# Side-chain edits in a minibinder against a DUF302 protein

The binder covers a mixed surface of helices, strands and loops on its target, a DUF302 domain-containing protein from the Terrabacteria group. Leucines, isoleucines and tyrosines lie there among charged and polar side chains.

Target sequence: MSNYAMKTILSGDLIEVRTRAVEALKAQGFGILSEIDVQKTLKEKLGLEYEPYLILGACNPNLARQALDTDRDIGLLLPCNVVLRQLEGEVEVSILDPEAMFSLTEEATRRQLEPLAQEARVRLSRALQTLEEAP

The starting binder, 70 residues long: GESVLERLERLDRNFDDFAARHPGDDEKQAIAEELTINATARLLENADDGDAGKERRERIARKYLLRLAS

Predicted structure:
């Protein structure tokens, strides 16, 4: 398990888990700004076969605005990526840890972002916990 | 605004520059790689620049998106 991602594995197929993930994120103030079907994109754009894999761009508008006010270049790191990978009979949900994401910025910027990263991490962790508790 | 190809080229340069500035920091490079992979997928899905630049967009896309297979 990577140190920079919060992960859980859920029963179900990709579409079912996506629906649950969207609701759990919404309950924590994270709306979905984008959805990338990587399997489809790889096949259509590069002619490659791949397993089902979705990237959701999750955004809490208030936290995102505060981050962008701190450093405009944070837009290169936003929105928060929520990755859903189809495994055999299960789906892995992975969310990049906002504290790890902001560790890529300069130290002064990272320190200013730390409270926002902590709040985002808490909310995203709660969303994952909700998914883990619902069979 | 910036074209999809220009954005991909900038992402590619930013990743290479970040990796060069953090030699041996595997964790930070892995975080930057994951972010670059995901941003590349988003840009590629929305590419509508026609055939001009297609080969360069695909070269950058393959550089990052094939990493999902490993």
């Amino acid at each position: 398990m990577s140190n920079y991602a919060m992960k859980t594995i859920l029963s179900g197929d990709l579409i079912e888990v996506r629906t649950r993930a969207v609701e759990a994120l919404k309950a924590q103030g994270f709306g979905i700004l984008s959805e990338i079907d990587v399997q489809k994109t790889l096949k259509e754009k590069l002619g490659l076969e791949y397993e089902p894999y979705l990237i959701l761009g999750a955004c809490n508008p208030n936290l995102a605005r505060q981050a962008l006010d701190t450093d405009r270049d944070i837009g290169l790191l936003l929105p928060c990526n929520v990755v859903l990978r189809q495994l055999e009979g299960e789906v892995e949900v992975s969310i990049l840890d906002p504290e790890a994401m902001f560790s890529l910025t300069e130290e002064a910027t990272r320190r200013q972002l730390e409270p926002l990263a902590q709040e985002a991490r808490v909310r995203l962790s709660r969303a994952l916990q909700t998914l883990e508790e619902a069979p | 605004g910036e074209s999809v190809l220009e954005r991909l080229e900038r992402l590619d340069r930013n990743f290479d520059d970040f990796a060069a500035r953090h030699p041996g920091d595997d964790e930070k490079q892995a975080i930057a790689e994951e972010l670059t992979i995901n941003a590349t997928a988003r840009l590629l899905e929305n590419a509508d620049d026609g055939d001009a630049g297609k080969e360069r967009r695909e070269r950058i896309a393959r550089k990052y998106l094939l990493r999902l297979a490993s």

All structures and binding effects here come from computation, and none has been measured. Every edit is to the binder, and each variant is built on the best design so far.

## p.Leu44Gln

Per the model, p.Leu44Gln probably lowers affinity. A hydrophobic side chain on binder helix 2 becomes polar, but neither version can be placed reliably on the target, so no particular contact explains the loss. Leu44 stays.

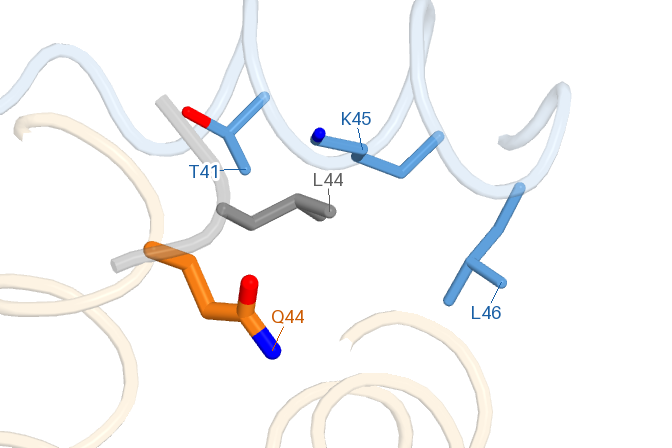
Binder p.Leu44Gln, old side chain in gray and new in orange, with target Thr41, Lys45 and Leu46 in blue. Each close-up shows one of several predicted models, with close polar atoms joined by dashes; some don't hold up in repeat predictions, and the text doesn't count them.

## p.Glu45Asn and p.Ala61Gly

Against the starting design, p.Glu45Asn with p.Ala61Gly is predicted to leave binding about the same. Binder helix 2 loses a charge and helix 3 a methyl group, while the binding geometry remains uncertain. Neither edit is kept.

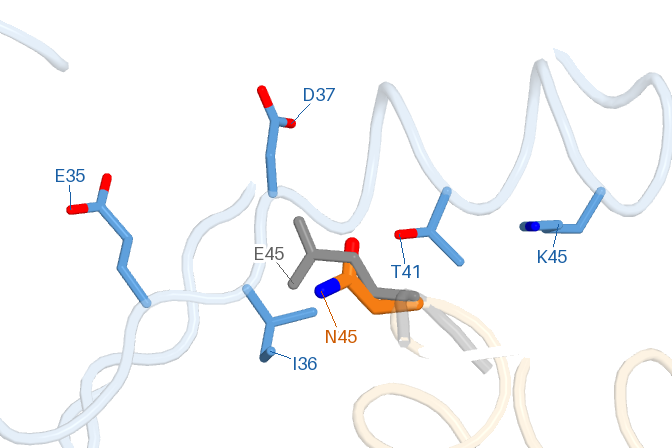
Binder p.Glu45Asn with target Glu35, Ile36, Asp37, Thr41 and Lys45.

## p.Ala30Val and p.Glu45Leu

Once p.Ala30Val and p.Glu45Leu are introduced, the predicted interaction weakens. Both make binder helix 2 more hydrophobic, but there is no dependable complex to interpret and no way to separate their effects. Both are dropped.

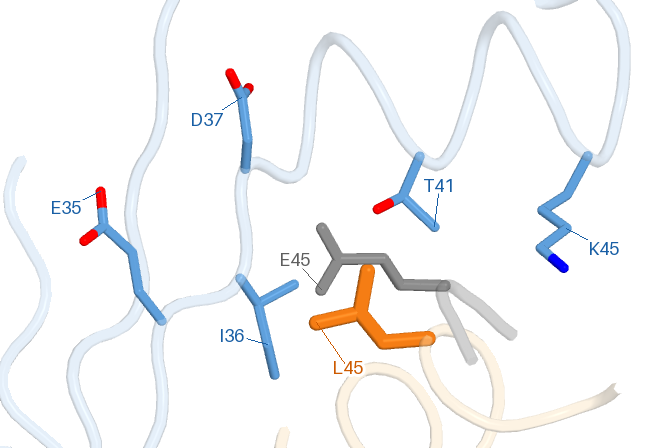
Binder p.Glu45Leu with target Glu35, Ile36, Asp37, Thr41 and Lys45.

## p.Leu44Lys and p.Ala61Glu

Modeling suggests that, with p.Leu44Lys and p.Ala61Glu, the binder loses affinity. Its placement is again unresolved. As with glutamine, the result hints that binder position 44 prefers a nonpolar side chain, though the new glutamate may contribute. The starting design stands.

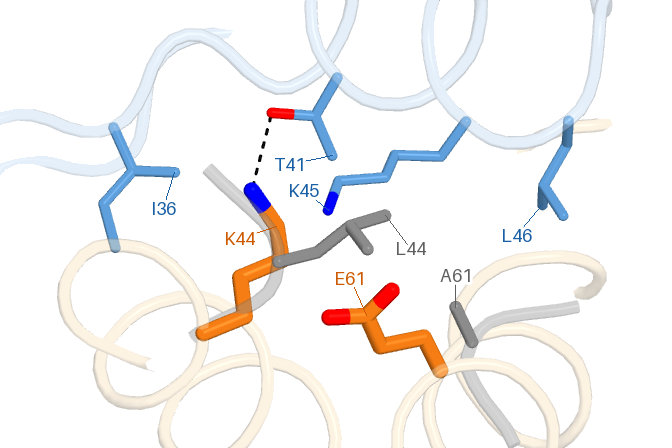
Binder p.Leu44Lys and p.Ala61Glu with target Ile36, Thr41, Lys45 and Leu46.

## p.Asn38Thr

Think of p.Asn38Thr as roughly neutral for predicted binding. One small polar residue replaces another on binder helix 2, still without trustworthy contacts to examine. Asn38 is retained.

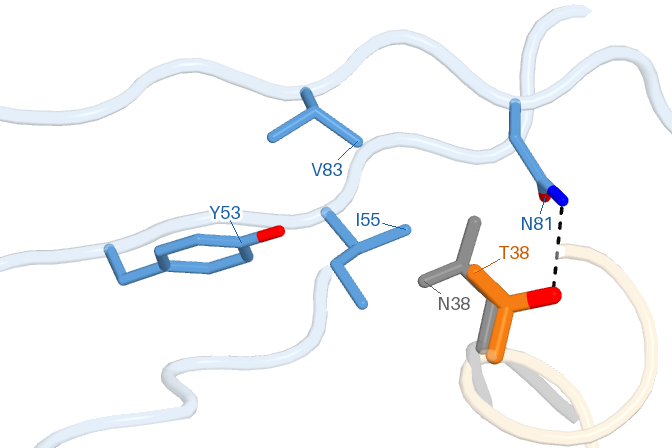
Binder p.Asn38Thr with target Tyr53, Ile55, Asn81 and Val83.

## p.Arg10Asn and p.Ala32Gln

By the model's estimate, p.Arg10Asn and p.Ala32Gln probably do little to affinity. Binder Asn10, on helix 1, has no lasting contact with the target, and Gln32, on helix 2, only grazes target Leu104. Such marginal involvement fits the result, and neither edit goes forward.

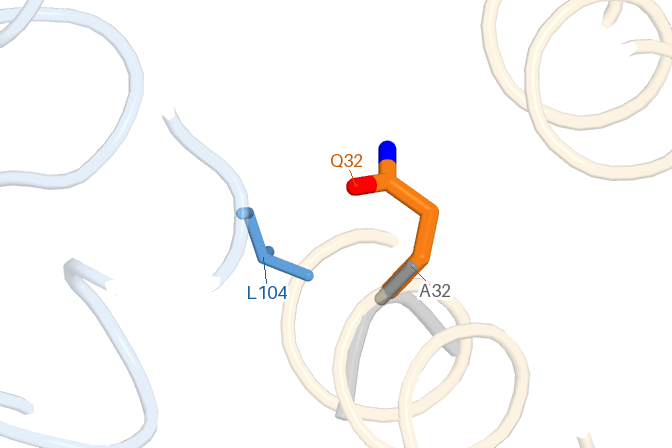
Binder p.Ala32Gln with target Leu104.

## p.Glu58Asn

Against the starting design, p.Glu58Asn is predicted to make a better binder. The complex is now well defined, with Asn58 on binder helix 3 hydrogen-bonding to the backbone of target Lys45 and resting against target Leu46. An amide can donate a hydrogen bond, unlike a carboxylate, and is plausibly easier to bury beside leucine. This becomes the best design so far.

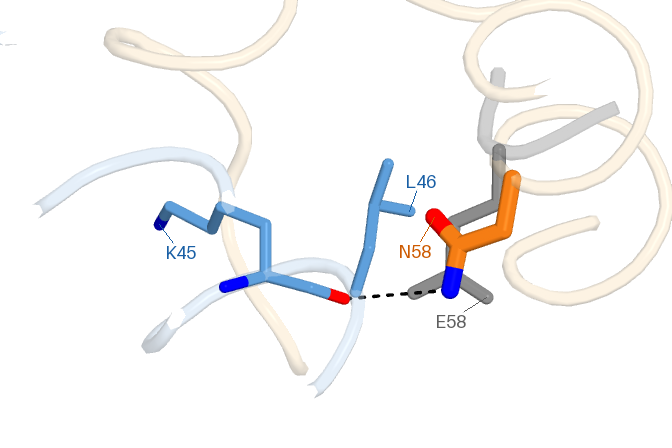
Binder p.Glu58Asn with target Lys45 and Leu46.

## p.Asp49Val

With p.Asp49Val in place, the modeled interaction weakens sharply. Asp49, in a binder loop, forms a salt bridge with target Lys45. Valine cannot, and the variant has no reliable docking position, suggesting that the charge pair helps hold the binder in place. Asp49 stays.

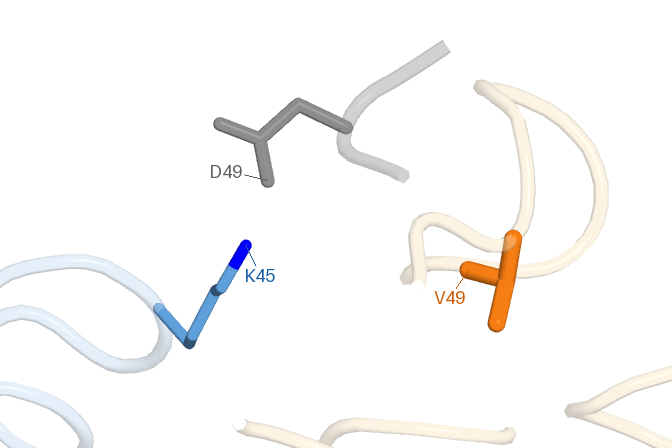
Binder p.Asp49Val, laid onto the earlier design's pose, with target Lys45.

## p.Glu27Arg

Modeling suggests that the binder gains affinity upon p.Glu27Arg. On binder helix 2, Glu27 just brushes target Asn3, whereas the longer arginine also reaches target Tyr4, Ala100 and Ser103. These contacts are all light, so greater reach is only a tentative explanation. Arg27 is carried forward with Asn58.

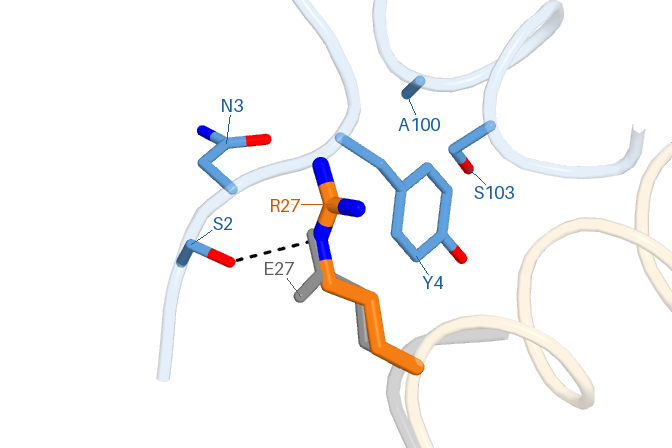
Binder p.Glu27Arg with target Asn3, Tyr4, Ala100 and Ser103.

## p.Ile31Tyr and p.Asn38Phe

Think of p.Ile31Tyr with p.Asn38Phe as a large downgrade to predicted binding. Binder Ile31 nestles against target Tyr4, Ala100 and Leu104. Tyrosine adds target Leu96 and Met101, hydrogen-bonding to the latter's backbone. Binder Phe38 keeps asparagine's contacts with target Ile55 and Asn81 and adds Val83.

However, binder Ala30 loses its packing against target Tyr4. The rings may crowd helix 2 out of its seat, though neither can be blamed alone. Both are discarded.

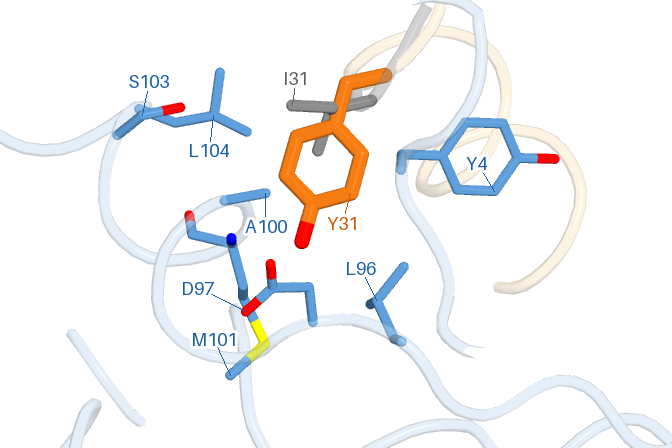
Binder p.Ile31Tyr with target Tyr4, Leu96, Ala100, Met101 and Leu104.

## p.Ala41Tyr and p.Ala61Met

Per the model, p.Ala41Tyr and p.Ala61Met probably lower affinity greatly. Binder Ala41 lightly contacts target Ile36, Val38, Thr41 and Ile55, while binder Ala61 skims target Leu46. With both enlarged, no convincing complex forms, perhaps because at least one site lacks room. The alanines remain.

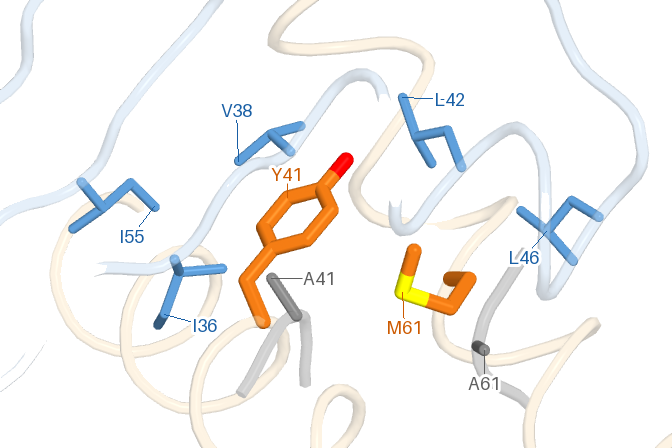
Binder p.Ala41Tyr and p.Ala61Met with target Ile36, Val38, Leu42, Leu46 and Ile55.

## p.Arg27Glu and p.Leu66Asp

Against the best design so far, p.Arg27Glu with p.Leu66Asp is predicted to give a much poorer binder. The first edit reverses a favorable change near target Ala100, and the second puts a charge where binder Leu66 meets target Leu48. Either could hurt, and the binder's placement becomes uncertain. Neither is kept.

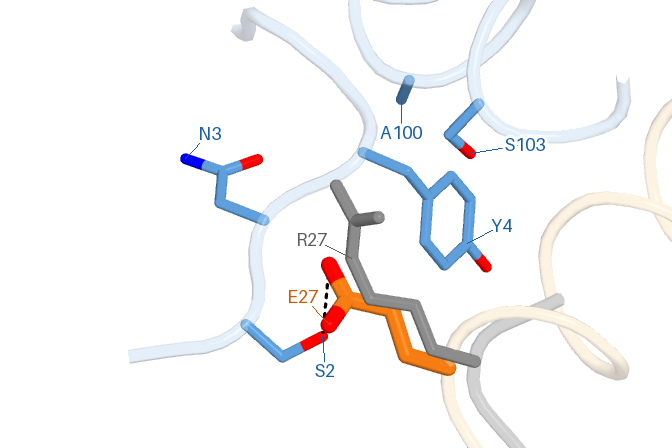
Binder p.Arg27Glu with target Asn3, Tyr4, Ala100 and Ser103.

## p.Glu34Leu and p.Ala69Val

Once p.Glu34Leu and p.Ala69Val are made, the computed interaction weakens. Binder position 34 trades a hydrogen bond to target Tyr4 for nonpolar contact with it, while binder position 69 goes from grazing target Tyr50 to packing against it. The added packing may not repay the lost bond. Both edits are set aside.

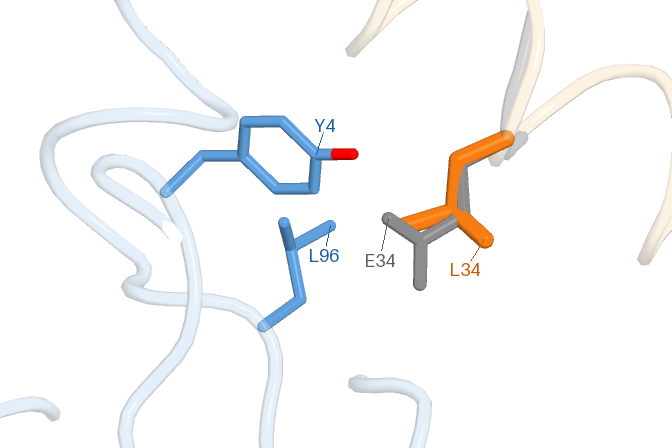
Binder p.Glu34Leu with target Tyr4 and Leu96.

## p.Glu34Arg and p.Glu45Gln

Modeling suggests that, with p.Glu34Arg and p.Glu45Gln, the binder gains a great deal of affinity. Binder position 34 switches its hydrogen bond from target Tyr4 to Tyr53. Binder Gln45 keeps glutamate's packing against target Ile36, adds Thr41, and hydrogen-bonds to the target backbone at Glu35 and Asp37. An amide both donates and accepts, which should suit an exposed strand edge.

Elsewhere, the salt bridge from binder Asp49 to target Lys45, absent from the parent's model, reappears, while binder Arg42 loses a hydrogen bond to target Ser34. The gain belongs to the pair of edits, and both are carried forward.

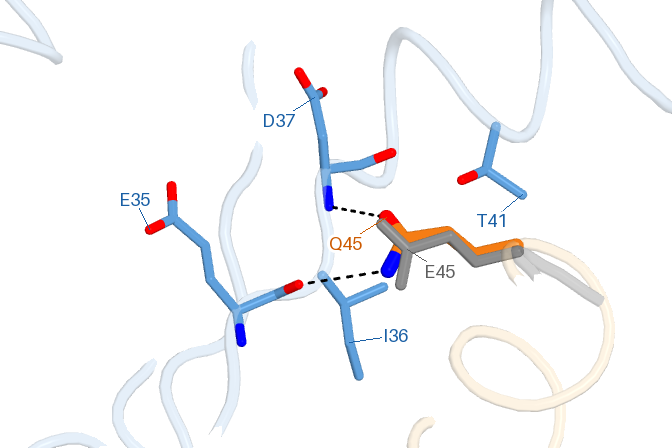
Binder p.Glu45Gln with target Glu35, Ile36, Asp37 and Thr41.

## p.Asn58Trp

Think of p.Asn58Trp as a severe downgrade to expected binding. Tryptophan preserves the hydrogen bond to the target Lys45 backbone and the contact with target Leu46. It also leans on that lysine, and binder Leu65 gains contact with that leucine. These contacts do not explain the loss, although the bulky ring may be hard to accommodate. Asn58 stays.

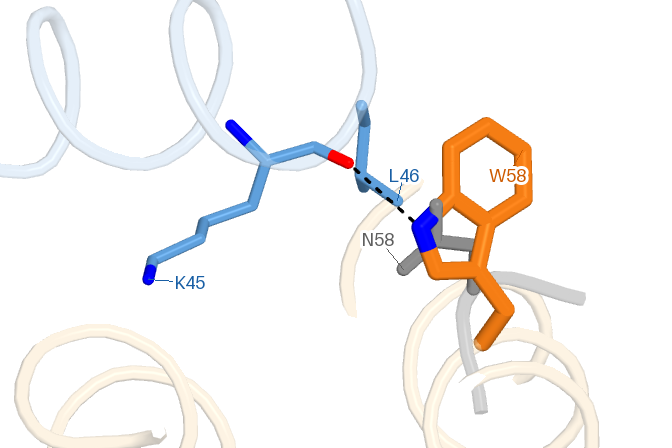
Binder p.Asn58Trp with target Lys45 and Leu46.

## p.Gln45His and p.Asp49Arg

According to the model, p.Gln45His and p.Asp49Arg probably reduce affinity. Binder His45 still meets target Ile36 and hydrogen-bonds to Thr41, but the bonds to the target strand disappear. Binder Arg49 forfeits the salt bridge to target Lys45 and finds no stable partner. New hydrogen bonds to that lysine from the binder backbone at positions 44 and 45 apparently fail to compensate. Both edits are dropped.

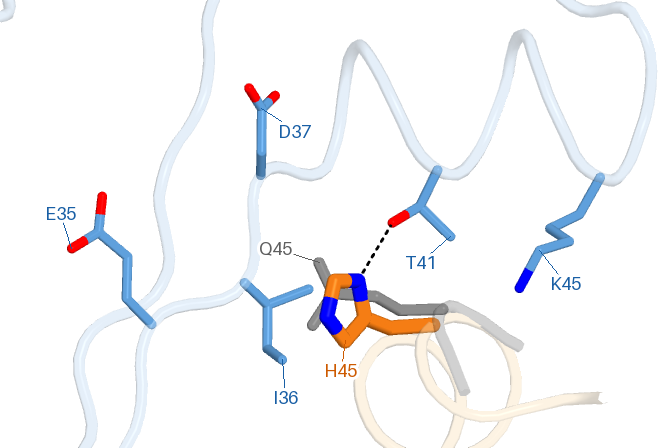
Binder p.Gln45His with target Glu35, Ile36, Asp37, Thr41 and Lys45.

## p.Ile31Trp

Compared with the best design so far, p.Ile31Trp is predicted to bind far more poorly. Tryptophan keeps isoleucine's contacts with target Tyr4 and Leu104 but loses Ala100. Binder Phe18 also parts from target Leu104, and binder Asn38 from target Asn81. As with the tyrosine variant, a large ring here seems to disturb the surrounding fit. Ile31 stays.

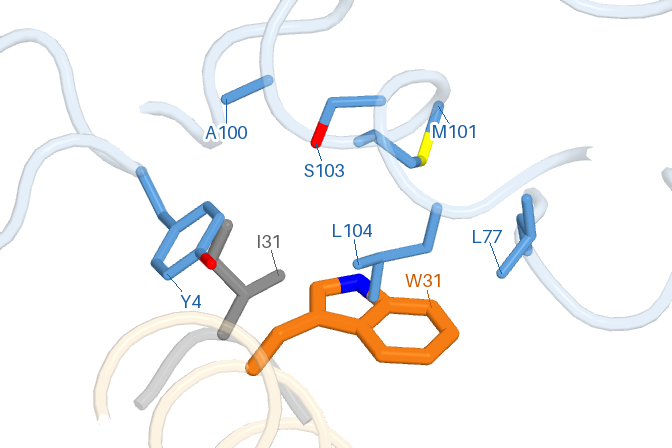
Binder p.Ile31Trp with target Tyr4, Leu77, Ala100, Met101 and Leu104.

## p.Arg27Val

Once p.Arg27Val is introduced, the predicted interaction weakens. Binder Arg27 by now lies against target Ala100, whereas valine only brushes target Asn3, as glutamate does. This supports the inference that reach matters here, and arginine is retained.

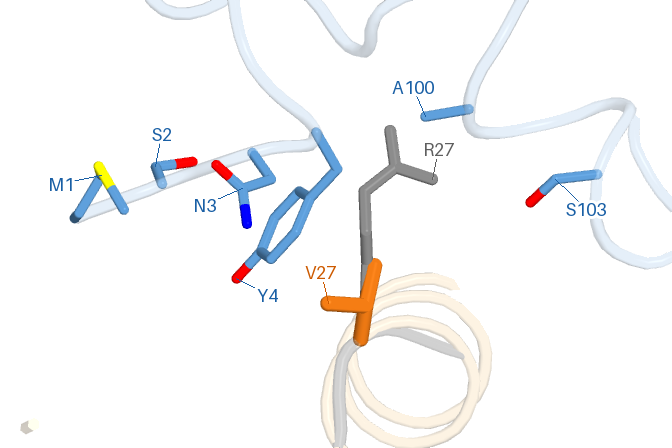
Binder p.Arg27Val with target Asn3, Tyr4, Ala100 and Ser103.

## The design with p.Glu27Arg, p.Glu34Arg, p.Glu45Gln and p.Glu58Asn

The best design overall combines these four edits. Its interface is modeled with confidence, and it is predicted to bind far better than the start.

Final sequence: GESVLERLERLDRNFDDFAARHPGDDRKQAIAERLTINATARLLQNADDGDAGKERRNRIARKYLLRLAS

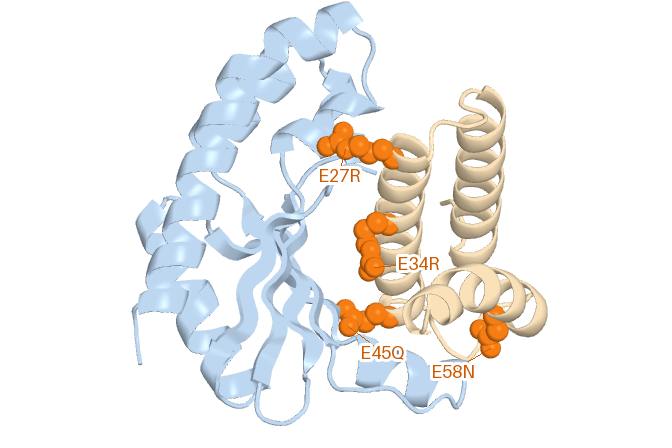
The final complex, with the target pale blue, the binder pale orange and side chains that differ from the start as orange spheres.

## What this target wants

Along binder helix 2, the predictions favor a long side chain such as Arg27 to reach target Ala100, and a compact hydrophobic one, Ile31, against target Tyr4, Ala100 and Leu104. They favor binder Arg34 and Gln45 as a pair, hydrogen-bonding to target Tyr53 and the strand backbone respectively. Between them, the preferred binder keeps small Asn38 and Ala41, with nonpolar Leu44 against target Thr41, Lys45 and Leu46.

Beyond that helix, the models prefer an acid at binder position 49 for the charge of target Lys45, and a small amide at 58 for its backbone. Binder Leu65 and Leu68, neither of them varied, cover target Leu42, Tyr50 and Tyr53.

The predictions argue against large aromatics at binder positions 31 and 58, polar replacements for Leu44, and removal of Asp49. Bulk at 38, 41 or 61 and an acid at 66 are also suspect, though only from paired edits. On this surface, the models tend to favor well-placed polar groups and a close fit over extra contact gained through bulky rings.